Side-chain swaps in a minibinder against a Pedobacter NTF2 family protein

The target was a nuclear transport factor 2 family protein from Pedobacter.

Target sequence: MKNLILIALLSFSTVALAQTKSNTNSEVKSIESLGIALVDEQLAAYNTRDLEAFLSTYSDDIKIYSFPNKLSGEGKDYMTKVYGKFFKETPNLHCEIVNRTVLGNTIIDHEKVTGLTGGASMEAIAIYKLKDNKISEVYFISK

Starting binder: AVEALRRALEEVERAYREFRRIAESGGDPLDAIDEADRKTEEFKRRLAEALRELERMEERGEDTEETERELERLLERFFAVMLEFYQGFMFR

Co-folded model of the target and the binder:
């Protein structure tokens, strides 16, 4: 029972916001630079459970798959409900990027997610694809 | 309080199974997500009640060991449901 009382973990920030702003270049113009910025923006929003900021990086017709092609959900209404519930239920949520590969309109992140229900953690590979300056598809691979 | 919690958990499990069936069949899962959320919130309320009852038993010096084990089993089942749900938009 004592483990059950510890469901809620203290949250903490791993980002030095002022330092990050002072080191950011004015604008990134290549498709790869845009993709990195968008995925980093959604990551920052994810780590602060800021639903509006998180959703803003995705296209209206966003599709989420279990790799290679099993559709898990689509559209902003779906995203709003699923991630809204998720952020509400996991106040200590934190995602760390272990490794990243960038090629054209594709960003592949090896993610470690902590602060899940019961203190659980998960790892996944997320494959983000960009279209029209938004994230339009995500493919997840689990271990 | 434990029995009510068990029934609430069964409703959570049922709601998330229905969500998965609809989503995998290409249906519109939005109402199913709302229903699953309502059941999750009811489970949380019942859990709070059960934990308060456990605390009162401890204050009275009653043996709480069996009750604690049962609550832990129910929580483990609940965590499994929630983690499976989160995996649905991270991976399988």
């Amino acid at each position: 029972m004592k483990n059950l009382i510890l469901i809620a973990l203290l949250s903490f920030s791993t980002v030095a916001l002022a330092q990050t702003k002072s080191n950011t270049n004015s604008e990134v113009k290549s498709i790869e630079s845009l993709g990195i910025a968008l995925v980093d923006e959604q990551l920052a929003a994810y780590n602060t459970r800021d639903l509006e900021a998180f959703l803003s990086t995705y296209s209206d017709d966003i599709k989420i798959y279990s790799f290679p092609n099993k559709l898990s959900g689509e559209g902003k209404d779906y995203m709003t409900k699923v991630y809204g519930k998720f952020f509400k239920e996991t106040p200590n949520l934190h995602c760390e990027i272990v490794n990243r590969t960038v090629l054209g309109n594709t960003i592949i992140d090896h993610e470690k997610v902590t602060g899940l229900t019961g203190g659980a953690s998960m790892e996944a590979i997320a494959i983000y694809k960009l279209k029209d300056n938004k994230i339009s598809e995500v493919y997840f691979i689990s271990k | 309080a434990v029995e009510a919690l068990r029934r609430a958990l069964e409703e959570v499990e049922r709601a998330y199974r229905e969500f998965r069936r609809i989503a995998e069949s290409g249906g519109d899962p939005l109402d199913a997500i709302d229903e699953a959320d309502r059941k999750t919130e009811e489970f949380k309320r019942r859990l709070a009640e059960a934990l308060r009852e456990l605390e009162r038993m401890e204050e009275r010096g009653e043996d709480t060991e069996e009750t604690e084990r049962e609550l832990e089993r129910l929580l483990e089942r609940f965590f499994a449901v929630m983690l499976e749900f989160y995996q649905g938009f991270m991976f399988r």

All structures here were modelled, and every effect on binding was a computational judgment of the predicted interface rather than a measurement.

The first mutant combined Glu41Asp, Leu47Phe and Met90Ala. In binder helix 2, Glu41 formed a salt bridge with target Lys88 and Leu47 had no steady partner, while Met90, in the C-terminal tail, lay against target Met122. Computed against the starting binder, the result was strongly positive for binding, and this became the parent sequence. Asp41 only grazed Lys88, Phe47 met target Leu4 and Ala8, and Ala90 rested on target Phe86 with a backbone hydrogen bond to target Tyr46. Binder Arg92 also gained contacts with target Gln42 and Tyr128. The smaller residue at 90 may have let the tail settle deeper, though no swap was tested alone.

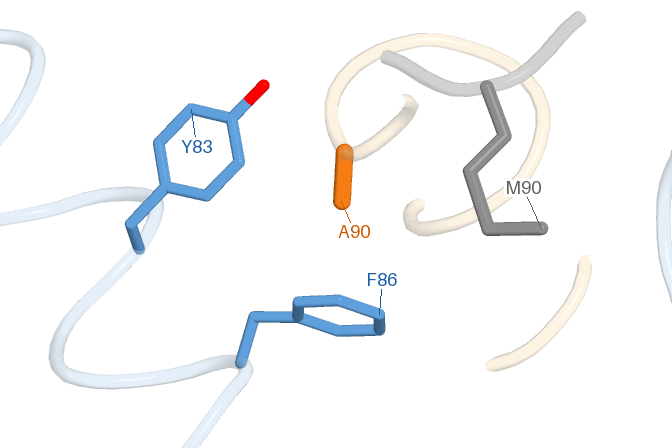
Met90Ala near target Tyr83 and Phe86, with the old binder laid onto the new pose; the old side chain is gray, the new one orange and target residues blue. Each close-up shows one of several predicted models, with close polar atoms joined by dashes; the discussion ignores those that don't recur across predictions.

Next came Tyr86Asp with Arg92Tyr. Tyr86, in binder helix 3, touched target Phe86 and Thr90 and hydrogen-bonded to target Glu89. Arg92 lay among target Gln42, Leu43, Tyr46, Cys95 and Tyr128, forming salt bridges with target Asp109 and Glu111. In the computational screen, the pair was predicted to weaken binding greatly. No reliable pose emerged. Tyrosine cannot replace arginine's charge, and aspartate would bring a negative charge near Glu89, so either swap could have been responsible.

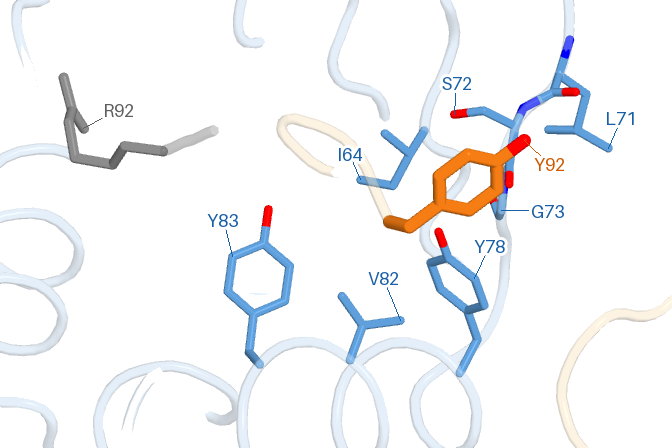
Arg92Tyr laid onto the earlier design's pose, with target residues including Leu71, Ser72, Tyr78, Val82 and Tyr83.

Another mutant carried Ile33Leu, Leu83Lys and Phe89Tyr. Binder Ile33 touched target Lys81, Leu83 sat on target Leu116 and Ala120, and Phe89 brushed target Ser72, Tyr78, Val82 and Tyr83. Against this target, it was modelled as a much worse binder than the parent sequence. Leu33 reached Lys81, Val82 and Lys85 of the target and Tyr89 leaned on Ser72, but Lys83 hardly engaged, and binder Asp37 and Thr40 lost their bonds to target lysines. Putting a charge on a nonpolar patch at 83 was one plausible cause.

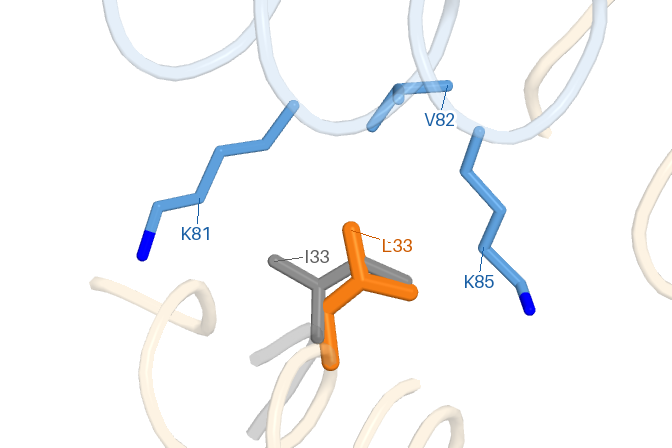
Ile33Leu with target Lys81, Val82 and Lys85.

Glu68Asn was then paired with Arg92Lys. Binder Glu68 touched only target Met1, while Arg92 held its polar network around target Glu111. With these swaps built in, the target was expected to find the binder a far looser partner. Asn68 had no lasting contact. Lys92 stayed in the pocket and paired with Glu111, but lacked arginine's bonds to target Asp109 and Gln42, and binder Ala90 lost its bond to target Tyr46. Charge alone was probably insufficient, since arginine's flat guanidinium group can serve more partners at once than lysine's amine.

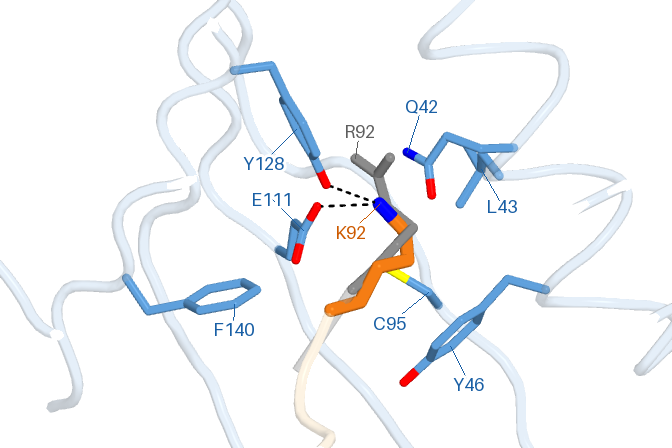
Arg92Lys among target Gln42, Leu43, Tyr46, Cys95, Glu111, Tyr128 and Phe140.

Phe47Met, Leu83Val and Ala90Tyr went in together. Binder Phe47 had touched target Leu4 and Ala8, Leu83 the target loop bearing Leu116 and Ala120, and Ala90 target Tyr46 and Phe86. This variant was predicted to bind much less tightly than the parent sequence. The model could not place it with confidence. Tyrosine may have crowded the space that alanine fitted, or valine, shorter and less suited to a helix, may have fallen short of the loop.

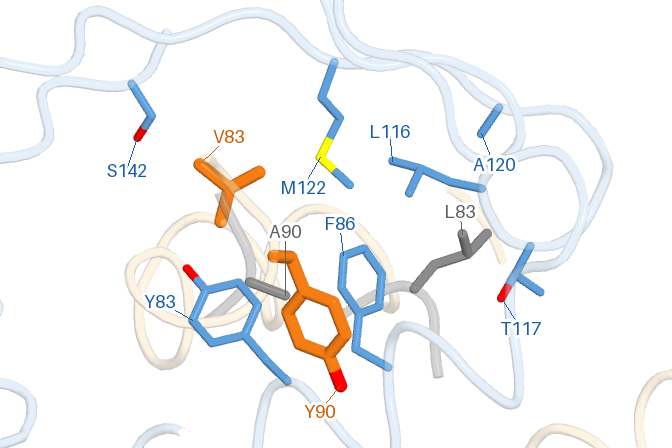
Ala90Tyr and Leu83Val, with target residues including Tyr83, Phe86, Leu116, Ala120 and Met122.

Gln87His changed a residue near the end of binder helix 3 that lay against target Met122. Compared with the parent sequence, it computed as strongly negative for binding. The pose became uncertain. A rigid ring might fit less easily than flexible glutamine, but that modest contact did not explain so large an effect.

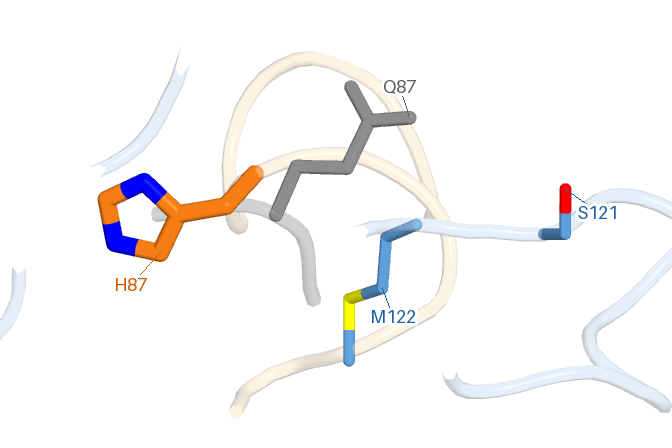
Gln87His laid onto the earlier design's pose, beside target Ser121 and Met122.

The next swaps were Phe47Leu and Phe91Gly. Binder Phe47 touched target Leu4 and Ala8, and Phe91 covered target Met122, Glu123, Ala124, Phe140 and Ser142, its backbone bonded to target Tyr83. The screen predicted a severe weakening of binding, and no dependable pose was found. Glycine would leave that largely hydrophobic surface uncovered and make the tail floppier, although the reversion at 47 may also have mattered.

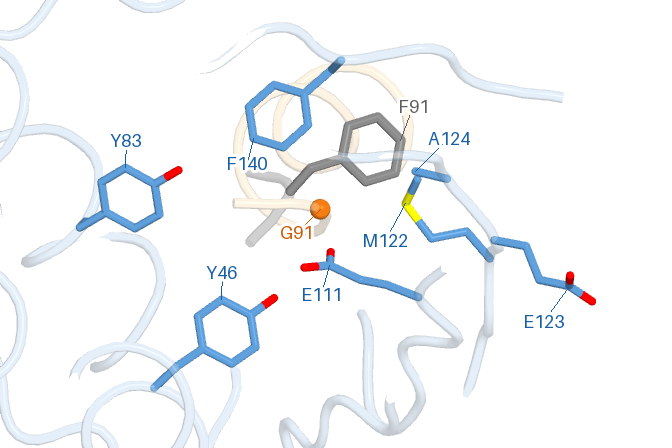
Phe91Gly, with target residues including Tyr83, Met122, Ala124 and Phe140.

Pro29Ser was combined with Phe91Leu. Pro29, in the loop before binder helix 2, rested on target Tyr78, and Phe91 lay on the patch around target Phe140. This mutant was modelled as a better binder and became the parent sequence. Ser29 only skimmed Tyr78, while Leu91 kept target Met122, Ala124 and Phe140 and the backbone bond to target Tyr83. Position 91 thus seemed to need a hydrophobic side chain, but not necessarily a ring. The contacts did not explain the gain, and neither swap could be credited alone.

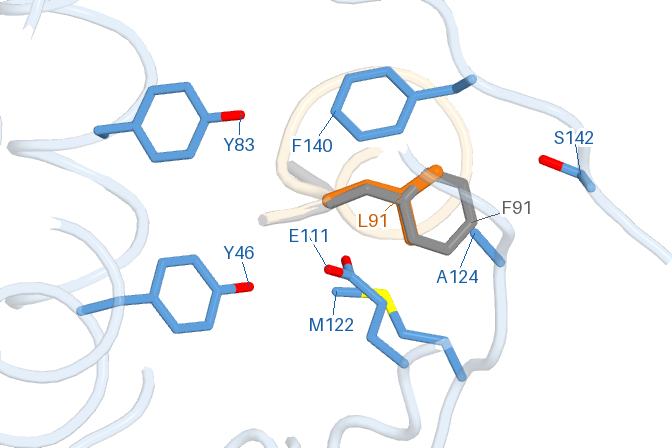
Phe91Leu, with target residues including Tyr83, Met122, Ala124 and Phe140.

Glu24Asp, Met82Phe and Leu83Ala followed. Binder Glu24 formed a salt bridge with target Lys70, Met82 grazed target Glu89, and Leu83 sat on target Leu116 and Ala120. The target was predicted to hold this partner far more loosely. Asp24 kept the salt bridge and Phe82 reached target Thr117, but Ala83 gave up leucine's contacts, and binder Tyr86 lost its bond to Glu89. Every replacement of Leu83 had come in a poorer mutant, suggesting that its size and hydrophobicity mattered, though always alongside other swaps.

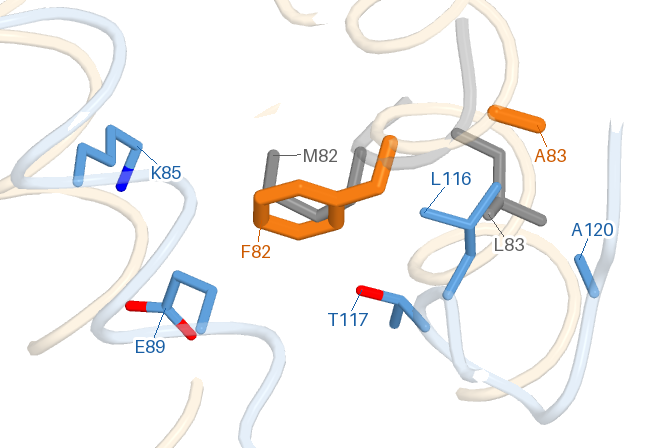
Leu83Ala and Met82Phe with target Lys85, Glu89, Leu116, Thr117 and Ala120.

Phe89Asp altered the end of binder helix 3, where the ring now touched target Ser72. The variant was expected to bind far less tightly than the parent sequence, and it had no well-defined pose. The ring had earlier brushed target Tyr78, Val82 and Tyr83, so a likely reason was the cost of burying a carboxylate in mostly nonpolar surroundings.

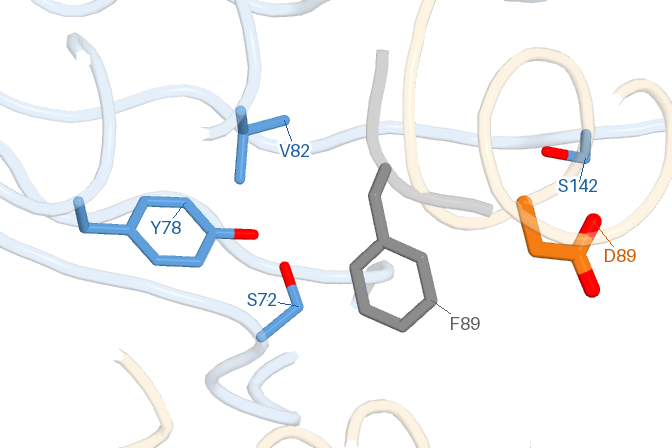
Phe89Asp laid onto the earlier design's pose, with target Ser72, Tyr78, Val82 and Ser142.

Tyr16Trp came with Gln87Tyr. Tyr16, in binder helix 1, lay against target Lys85 and hydrogen-bonded to it, while Gln87 lightly touched target Met122, Glu123 and Ser142. The computed outcome was heavily negative for binding. No trustworthy pose resulted. Tryptophan lacks tyrosine's hydroxyl, and the result also fitted the idea, raised by histidine, that rings sat badly at 87.

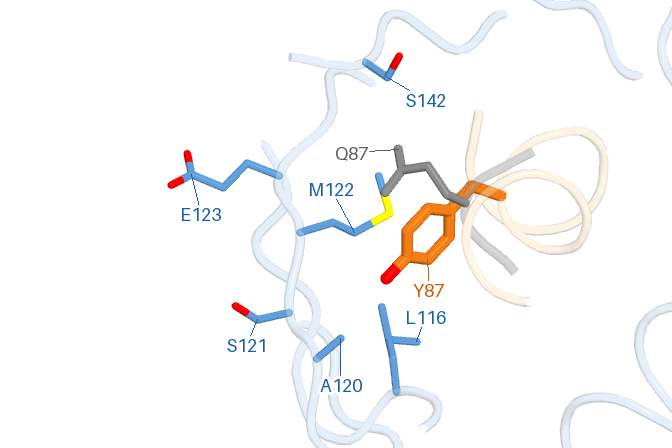
Gln87Tyr, with target residues including Met122, Glu123 and Ser142.

Tyr16Ala, Asp37Gln and Phe79Tyr were tried as a set. Binder Tyr16 bonded to target Lys85, Asp37 formed salt bridges with target Lys85 and Lys88, and Phe79 lay on target Thr117 and Gly118. The screen predicted much weaker binding. Tyr79 kept its partners, Ala16 had none, and Gln37 still touched Lys85 but bonded to the backbone of target Lys81. The pose shifted, taking binder Leu83 off target Leu116 and Ala120. Weakening the hold on Lys85 probably let the binder slide.

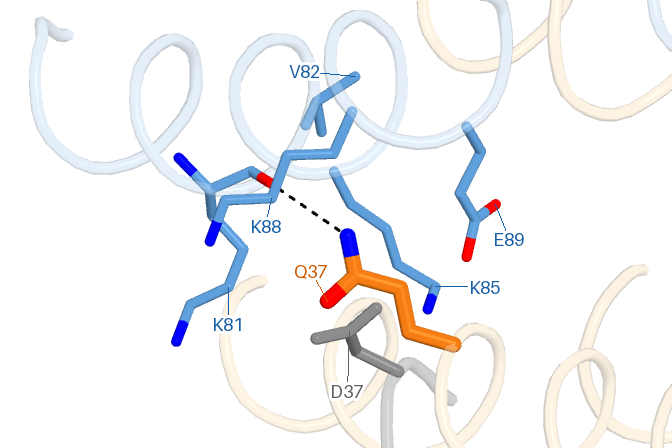
Asp37Gln with target Lys81, Val82, Lys85, Lys88 and Glu89.

Phe85Trp enlarged a ring in binder helix 3 that lay against target Lys85. It was modelled as a far worse binder than the parent sequence. Trp85 still touched the lysine, but binder Tyr16 lost it and binder Leu83 left target Leu116. The bulkier ring apparently disturbed its neighbours' fit.

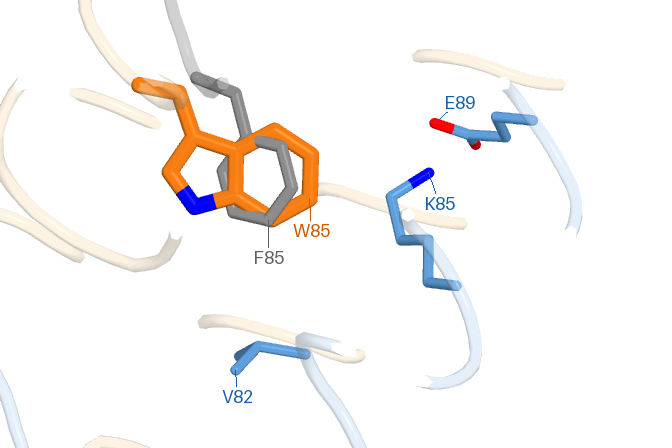
Phe85Trp with target Val82, Lys85 and Glu89.

Leu30Arg changed a residue in binder helix 2 that nestled against target Asp77, Tyr78 and Lys81. With arginine there, the target was expected to find the binder a much looser partner. The model settled on no clear pose. Although Asp77 offered an opposite charge, losing compact nonpolar packing and approaching Lys81 probably cost more.

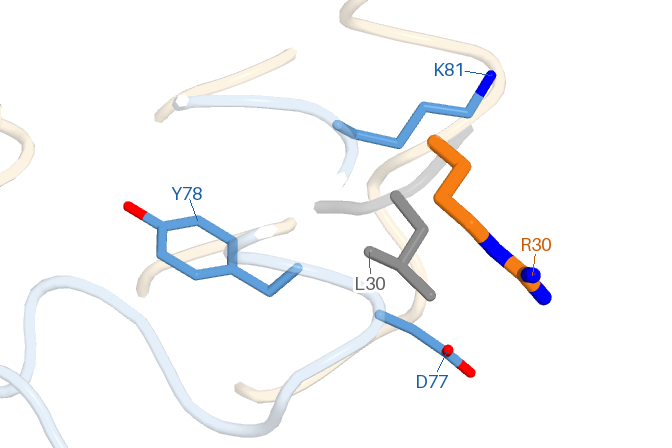
Leu30Arg with target Asp77, Tyr78 and Lys81.

Ala36Phe put a ring on binder helix 2 where alanine had made no steady target contact. This variant was predicted to bind more tightly and became the parent sequence. Phe36 lay against target Lys85, while binder Phe85 gained target Val82 and binder Gln87 regained target Met122. Binder Tyr16 let go of Lys85, and binder Glu24 stopped resting on target Lys70. The new ring probably took over from Tyr16 in covering the lysine's hydrocarbon stem.

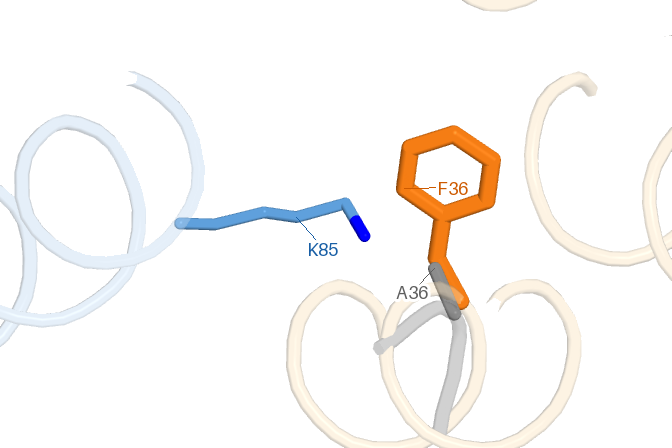
Ala36Phe with target Lys85.

Asp37Gln was then made alone. Binder Asp37 formed a salt bridge with target Lys85 while sitting near the like-charged target Glu89. Against the parent sequence, it computed as strongly negative for binding. Gln37 again bonded to the backbone of target Lys81 and the pose shifted, with binder Phe36, Thr40 and Phe85 all losing Lys85. Binder Asp41 picked up the salt bridge, evidently without compensating. The charge at 37 therefore seemed to hold the helix in position.

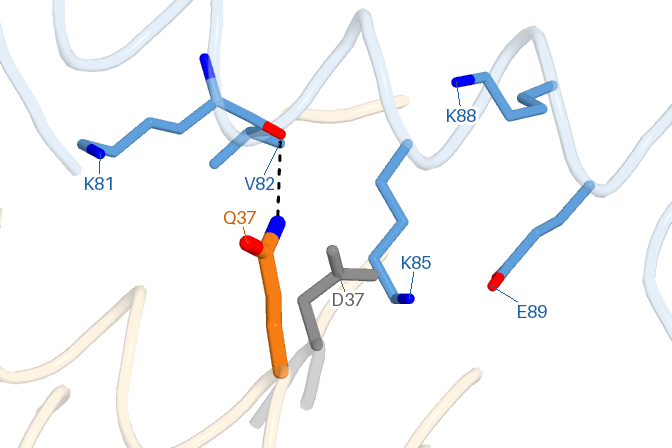
Asp37Gln with target Lys81, Val82, Lys85, Lys88 and Glu89.

The best design carried Pro29Ser, Ala36Phe, Glu41Asp, Leu47Phe, Met90Ala and Phe91Leu. It had a confidently modelled interface and was predicted to bind far better than the start.

Final binder: AVEALRRALEEVERAYREFRRIAESGGDSLDAIDEFDRKTDEFKRRFAEALRELERMEERGEDTEETERELERLLERFFAVMLEFYQGFALR

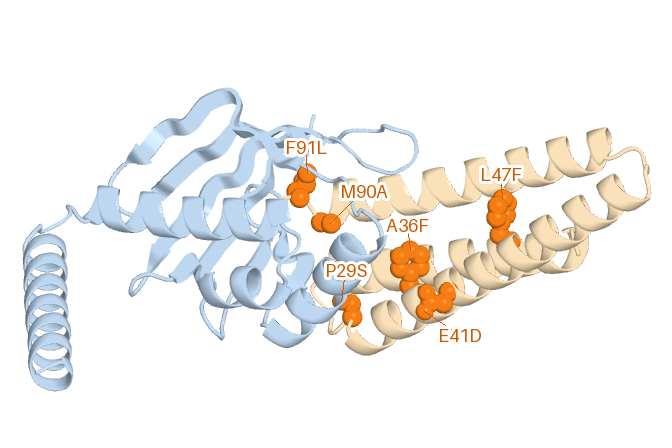
The final complex, with the target pale blue, the binder pale orange and side chains that differ from the start as orange spheres.

For this target, the predictions favored a binder tail with small Ala90, hydrophobic Leu91 on target Met122, Ala124 and Phe140, and Arg92 reaching target Asp109 and Glu111. They also favored surrounding target Lys85 with binder Asp37 for charge, Thr40 for hydrogen bonding, and Phe36 and Phe85 for nonpolar cover. Binder Leu30, Leu83, Tyr86 and Phe89 were best left in place. Single swaps argued against arginine at 30, glutamine at 37, tryptophan at 85, histidine at 87 and aspartate at 89. Less certainly, combined swaps argued against replacing Leu83 or Arg92, enlarging Ala90 or stripping the side chain from 91.